# A nanobody against an Albugo thioredoxin domain, mutant by mutant

A glutamate sits on a β-strand of the thioredoxin domain-containing protein from Albugo, placing a negative charge beside a largely hydrophobic patch. The starting nanobody is modelled across this surface. All structures and outcomes here are computed predictions, and none comes from an experiment.

Target: MMEVSQSVKDADHWNQILAISEQKLVVVDLHKSWCGPCKIMEPTYKRLIAEIENAQERLLFVSLDQSMLLIETENTPSCKPRFLLFRERKPIVEIAGANAPKLEFLVRQHCPSLKSNDEDP

Starting nanobody: EVQLVESGGGVVQPGGSLRLSCVASRIDFDSSLMAWYRQTPGNQRDWLATILKSGLGFYADSVKGRFTVSRDNAKNTVYLQMNSLRPEDTALYYCRDDVNGYWGQGTLVTVSS

Predicted complex (target, then binder):
Amino acid sequence: MMEVSQSVKDADHWNQILAISEQKLVVVDLHKSWCGPCKIMEPTYKRLIAEIENAQERLLFVSLDQSMLLIETENTPSCKPRFLLFRERKPIVEIAGANAPKLEFLVRQHCPSLKSNDEDP
Amino acid sequence: EVQLVESGGGVVQPGGSLRLSCVASRIDFDSSLMAWYRQTPGNQRDWLATILKSGLGFYADSVKGRFTVSRDNAKNTVYLQMNSLRPEDTALYYCRDDVNGYWGQGTLVTVSS
């Protein structure tokens, strides 16, 4: 079975992902340890990969256990997922919940073109 | 109407500390992606830090380890704790709602002996 996203393994791996965000749009499923990644979004990832031209060079999906970043968890009663879009090592979009239409719209809006991959005029 | 008001700027010696505050009004603060930027004369505004609703902060390399962003959702306030300040940190500091593009008016930080 082909995996459409990869799990961030440790802090060094996260730093590699941040470096990739200088070239690609990185979509992060930020989840609690006990919830795991949001599986219901996998069809949306597959559609985006199939429909976006040259997606392998422009787009990357990852999942990140929030405990790996030593964050204080808000007092939320649910496993509601949170999605972040990263470019140039900073978050540029935050999406609360498994909102596939909003994720798809914002991914298409922020996904870099191959011309902009140079980042230099 | 949406307003972002920064405060806490001032003059401090190198190695010193300051804490900036940004109070947001008429913003859906819980859905906003709040960030700090700074600007020196003649330059573009530089991103410094972003804070999630969960309290997780992301930082530019230039301030990582020295600056800490935090938020108090009950007060609609974002903070920037600045430690180990250097003369190159002298700038006008802005908070921003990165989702909606609203900017504050800025608060001046001067690091000088």
């Amino acid at each position: 079975m082909m995996e459409v996203s990869q799990s961030v393994k440790d802090a060094d791996h996260w730093n590699q992902i941040l470096a990739i965000s200088e070239q690609k749009l990185v979509v992060v499923d930020l989840h609690k340890s006990w919830c795991g990644p949001c599986k219901i979004m996998e069809p949306t990832y597959k559609r985006l990969i199939a429909e976006i031209e040259n997606a392998q060079e422009r787009l990357l999906f990852v999942s990140l256990d929030q405990s790996m970043l030593l964050i204080e968890t808000e007092n939320t009663p649910s496993c509601k997922p949170r999605f972040l879009l990263f470019r140039e090592r900073k978050p540029i979009v935050e999406i609360a919940g498994a909102n596939a239409p909003k994720l798809e719209f914002l991914v298409r809006q922020h996904c870099p073109s191959l011309k902009s991959n140079d980042e230099d005029p | 109407e949406v307003q972002l008001v920064e405060s806490g700027g001032g003059v401090v010696q190198p190695g010193g500390s300051l804490r900036l505050s940004c109070v947001a009004s008429r913003i859906d603060f819980d859905s906003s992606l709040m960030a700090w930027y700074r600007q020196t004369p003649g330059n573009q505004r530089d991103w410094l830090a972003t804070i999630l609703k969960s309290g997780l902060g992301f930082y530019a390399d230039s301030v990582k380890g020295r600056f800490t962003v935090s938020r108090d959702n009950a007060k609609n306030t974002v903070y920037l704790q600045m430690n180990s300040l250097r003369p190159e940190d002298t700038a006008l500091y802005y908070c921003r709602d990165d989702v909606n593009g609203y900017w504050g008016q800025g608060t001046l930080v001067t690091v000088s002996s």

Numbering is sequential along each chain, making that glutamate target E94. Mutations are always in the binder, and each mutant is compared with the incumbent, the best design so far.

## T to I at position 50, L to Y at 56, F to Y at 58

In CDR2, T50 touches target P91, L56 meets target L69 and I71, and F58 covers target L84, F86 and P91. Computed binding drops sharply. The mutant has no reliable pose, so contacts cannot explain why.

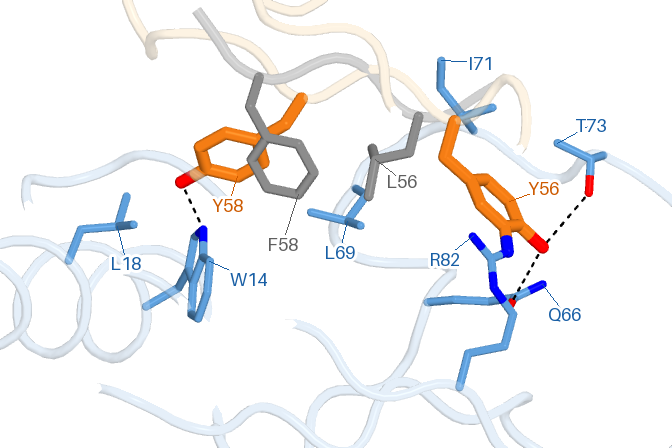
Positions 56 and 58 changed to Y near target L69 and I71, with old side chains gray, new ones orange and target residues blue. Here and below, any dashes link polar atoms that lie close in one sampled model; the description keeps to bonds found in a majority of the models.

## L to I at position 33, F to L at 58

L33, in CDR1, lies along target I92, V93 and E94, while F58 covers the hydrophobic patch. Predicted binding is much weaker, and placement is uncertain. Both replacements are hydrophobic, so shape may matter too.

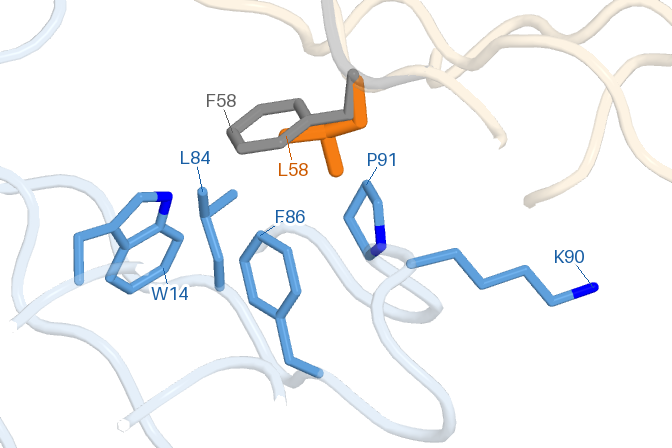
F to L at 58, overlaid on the incumbent's pose near target L84 and F86.

## T to F at position 50, F to R at 58

Both original residues touch target P91. Computed binding falls steeply, leaving no dependable pose. Crowding at 50 or charge against the hydrophobic patch could be responsible.

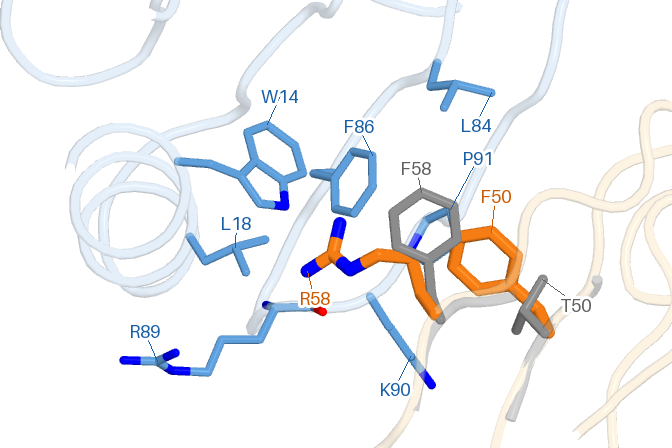
Binder F50 and R58, overlaid on the incumbent's pose near target F86 and P91.

## L to Y at position 33, S to T at 54

L33 follows the target's E94 strand, and S54 grazes target E74. The mutant is predicted to bind far more weakly. Its position is unresolved, though tyrosine may be too bulky beside the strand.

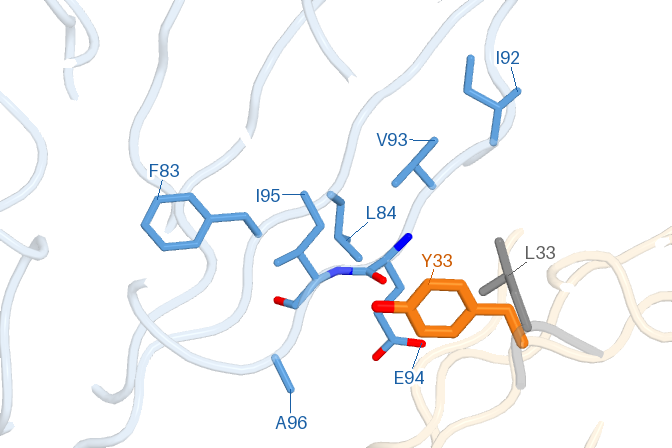
L to Y at 33, overlaid on the incumbent's pose near target V93 and E94.

## L to R at position 52, L to W at 56, F to D at 58

L52 rests on target L84 and E94, alongside the hydrophobic contacts of binder L56 and F58. Computed binding goes far down. No trustworthy pose emerges, perhaps because two new charges are costly to bury.

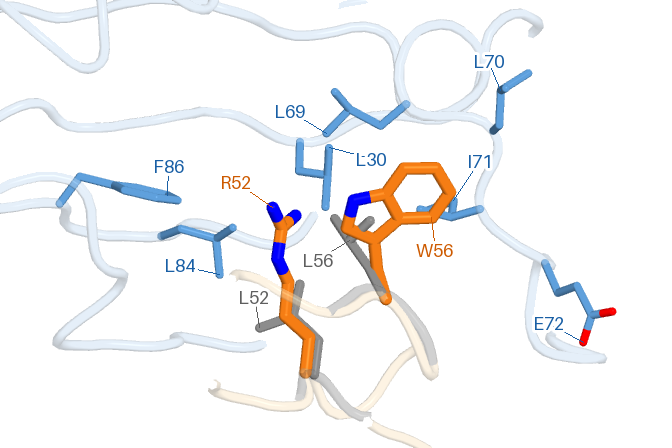
Binder R52 and W56, overlaid on the incumbent's pose near target I71 and L84.

## S to T at position 32, T to R at 50

S32 only brushes target E94, while T50 sits against target P91. Predicted binding weakens greatly. The pose is uncertain, but arginine plausibly needs more room than position 50 offers.

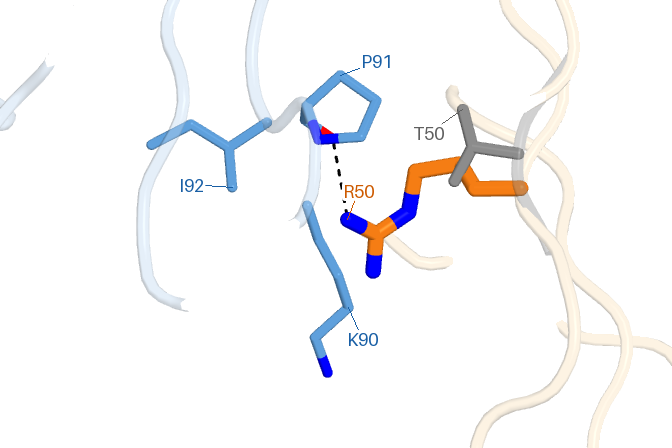
T to R at 50 near target K90, P91 and I92.

## S to T at position 54, L to F at 56, F to V at 58

S54 is peripheral, L56 meets target L69 and I71, and F58 spans the patch. Computed binding plunges, with no settled pose. Valine probably cannot reach as far as the ring.

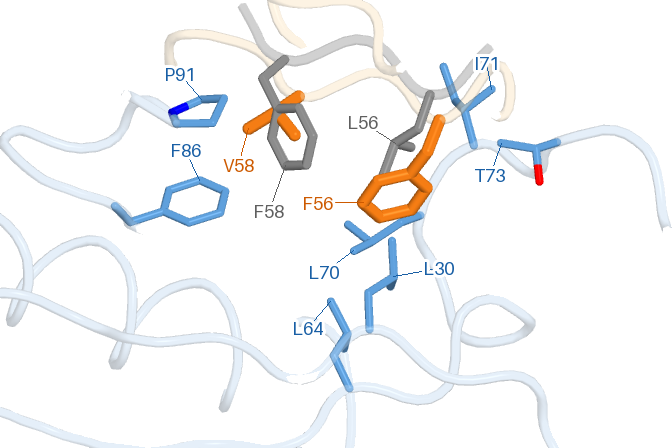
Binder F56 and V58 with target I71, F86 and P91.

## L to D at position 52, K to Y at 53, L to G at 56

The leucines contact target L84, E94, L69 and I71 between them, and K53 skims target E94. Predicted binding is far weaker. Placement is unreliable, with lost packing and repulsion from target E94 both possible causes.

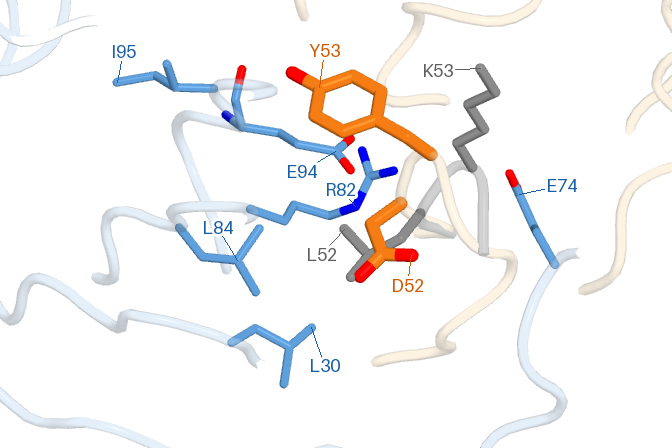
Binder D52 and Y53, overlaid on the incumbent's pose near target L84 and E94.

## K to Q at position 53, L to I at 56

K53 hardly reaches target E94, and L56 leans on target L69 and I71. Computed binding goes up, and both mutations enter the incumbent.

Q53 makes a backbone hydrogen bond to target E94, and I56 keeps target I71. Binder S54 now hydrogen-bonds to target E94 and touches target R82, while L52 reaches target P91. The new bonds probably help, though neither mutation is tested alone.

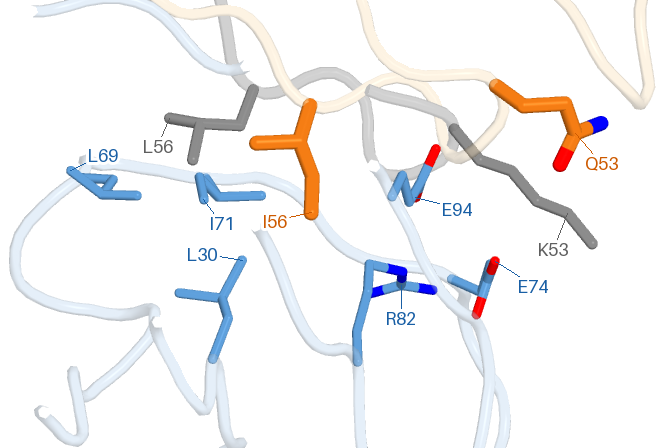
Binder Q53 and I56 near target I71, R82 and E94.

## S to L at position 32, G to P at 57

Neither original residue holds a steady target contact. Predicted binding is stronger, so both mutations carry forward. L32 still has no consistent partner, and P57 just grazes target I71. Contacts explain little here, but proline restricts the backbone and may steady CDR2.

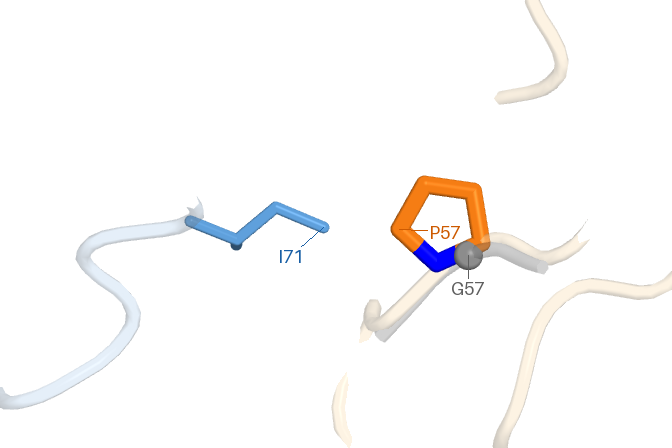
G to P at 57 beside target I71.

## L to D at position 52, I to T at 56

L52 touches target L84, P91 and E94, and I56 touches target I71. Computed binding falls a long way, without a credible pose. Making both side chains polar likely sacrifices hydrophobic burial.

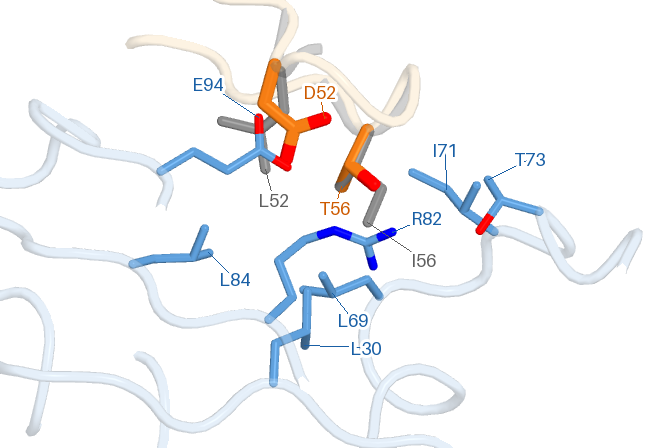
Binder D52 and T56, overlaid on the incumbent's pose near target I71, L84 and E94.

## L to K at position 33, S to K at 54, F to L at 58

L33 contacts target V93 and E94, S54 engages target R82 and E94, and F58 covers the patch plus target L69. Predicted binding is much weaker, and the pose is undetermined. Any attraction between the lysines and target E94 apparently fails to offset the disruption.

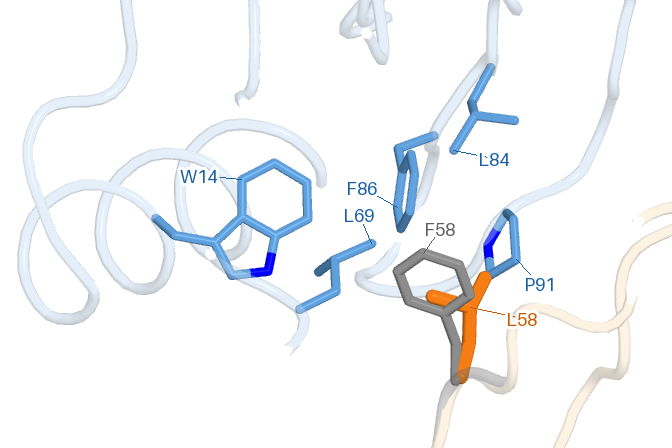
F to L at 58, overlaid on the incumbent's pose near target L69, L84 and F86.

## L to S at position 52, F to I at 58

Both original side chains bear on target L84 and P91, among other residues. Computed binding goes down sharply.

S52 hydrogen-bonds to target E94, and binder I56 gains target L30 and R82. However, I58 retains only target P91, and neither new residue reaches target L84. An added hydrogen bond seems poor compensation for that lost packing.

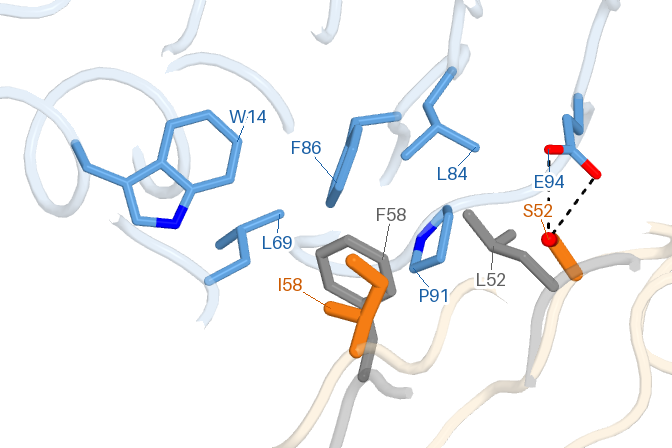
Binder S52 and I58 near target L84, P91 and E94.

## L to M at position 33, Q to T at 53

L33 lies against target V93 and E94, and Q53 has its backbone bond to target E94. Predicted binding strengthens, making this mutant the incumbent.

M33 settles on target I92 and V93. T53 keeps the backbone bond, nestles against target E94 and adds hydrogen bonds to both target R82 and E94, although binder S54 loses its R82 contact. A short hydroxyl side chain bridging opposite charges is a plausible explanation, but methionine may contribute too.

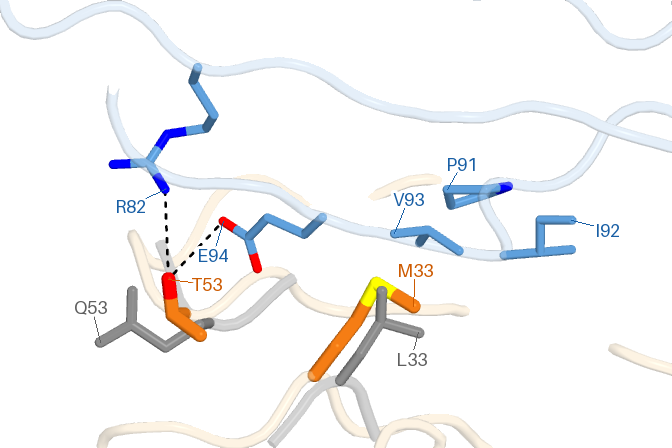
Binder M33 and T53 near target R82, I92, V93 and E94.

## T to Y at position 53, P to M at 57

T53 bridges target R82 and E94, while P57 rests on target I71. Computed binding drops heavily. Y53 merely brushes target E94, and M57 skims the target's I71 loop. Losing the bridge and the proline probably outweighs a regained bond from binder S54 to target E94.

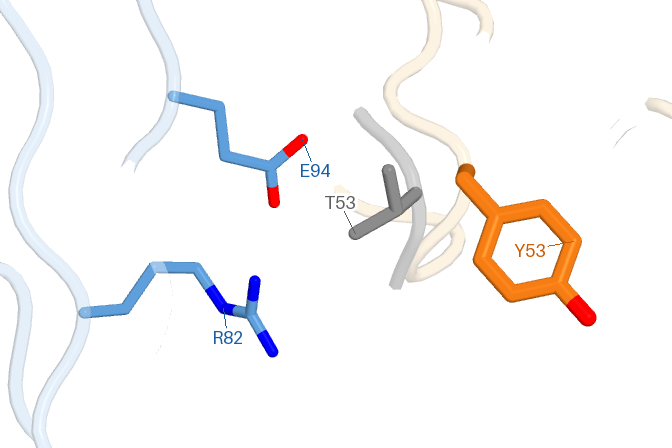
T to Y at 53 near target R82 and E94.

## M to I at position 33, I to T at 56

M33 touches target I92 and V93, and I56 now meets target L30, Q66 and I71. Predicted binding is far weaker. I33 shifts to target V93 and E94, T56 only grazes target L69, and binder framework residue W47 loses target P91. Thinner hydrophobic packing is the likely cost.

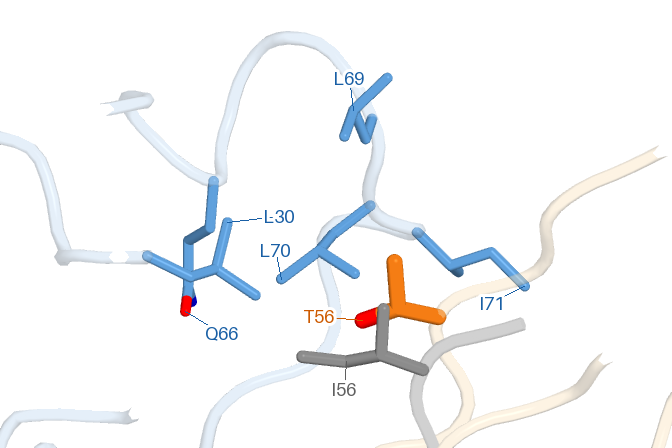
I to T at 56 near target L30, Q66, L69 and I71.

## M to I at position 33, T to E at 53

M33 lies on target I92 and V93, and T53 links target R82 and E94. Computed binding goes down. I33 holds only target V93. E53 keeps the backbone bond but loses the bridge and brings its negative charge close to target E94, which probably repels it.

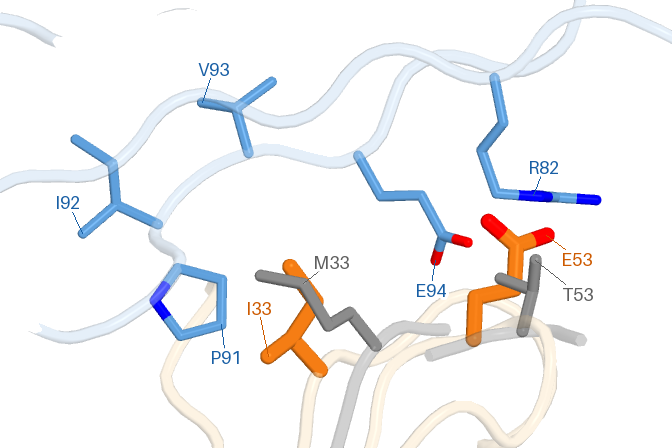
Binder I33 and E53 near target R82, V93 and E94.

## T to S at position 50, D to T at 98, V to T at 99

T50 contacts target P91, while D98 and V99 in CDR3 lack steady target partners. Computed binding rises, and the incumbent takes all three mutations.

S50 keeps target P91, which binder M33 now reaches too. T98 gains target I92, T99 stays unengaged, and binder Y37 loses a hydrogen bond to target K90. Closer packing along the strand may explain the gain, though the mutations' shares cannot be separated.

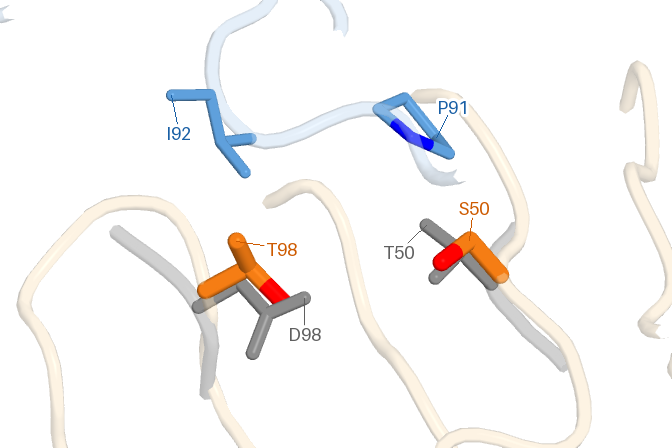
Binder S50 and T98 beside target P91 and I92.

## M to I at position 33, T to Y at 53

M33 spans target P91, I92 and V93, and T53 bonds to target R82 and E94. Predicted binding is much weaker.

I33 keeps those strand contacts and adds target E94, but Y53 retains only the backbone bond, and binder W47 loses target P91. The missing bridge is a likely cause. Isoleucine may share the blame, since W47 loses that contact whenever it replaces M33.

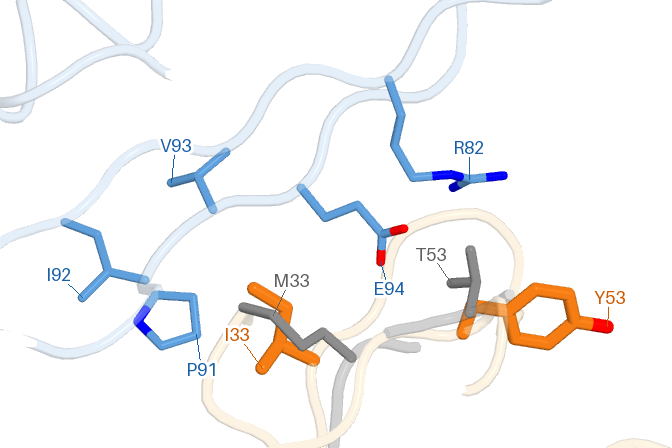
Binder I33 and Y53 near target R82, P91 and E94.

## What this target wants

The best design carries L32, M33, S50, T53, I56, P57, T98 and T99. Its interface is confidently modelled, and its predicted binding is far stronger than the starting nanobody's.

Final nanobody: EVQLVESGGGVVQPGGSLRLSCVASRIDFDSLMMAWYRQTPGNQRDWLASILTSGIPFYADSVKGRFTVSRDNAKNTVYLQMNSLRPEDTALYYCRDTTNGYWGQGTLVTVSS

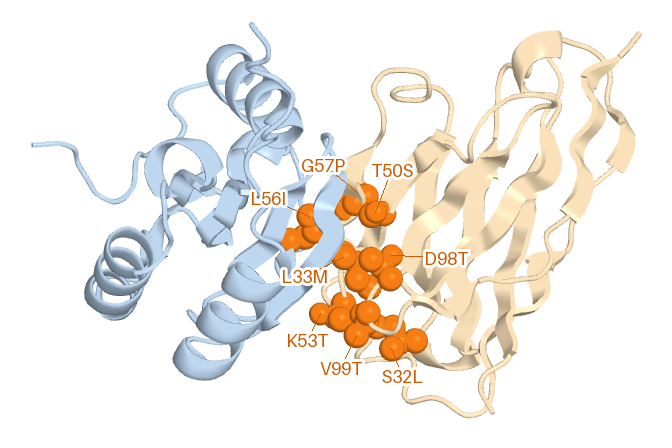
The final complex, with the target pale blue, the binder pale orange and mutated side chains as orange spheres.

The predictions favor hydrophobic packing beside a compact polar bridge. Binder F58 covers target L69, L84, F86 and P91, with L52 also on target L84. Binder T53 supplies a small hydroxyl side chain between target R82 and E94. Flexible M33, aromatic W47, small S50 and neutral T98 line the target strand from K90 to V93, while aliphatic I56 and rigid P57 meet target Q66 and I71.

The predictions disfavor replacing F58, putting polar or charged residues at 52, adding bulk at 50, and using tyrosine or glutamate at 53. They also go against isoleucine, tyrosine or lysine at 33, and aromatics, glycine or threonine at 56. Because every mutant combines mutations, each of these preferences remains an inference.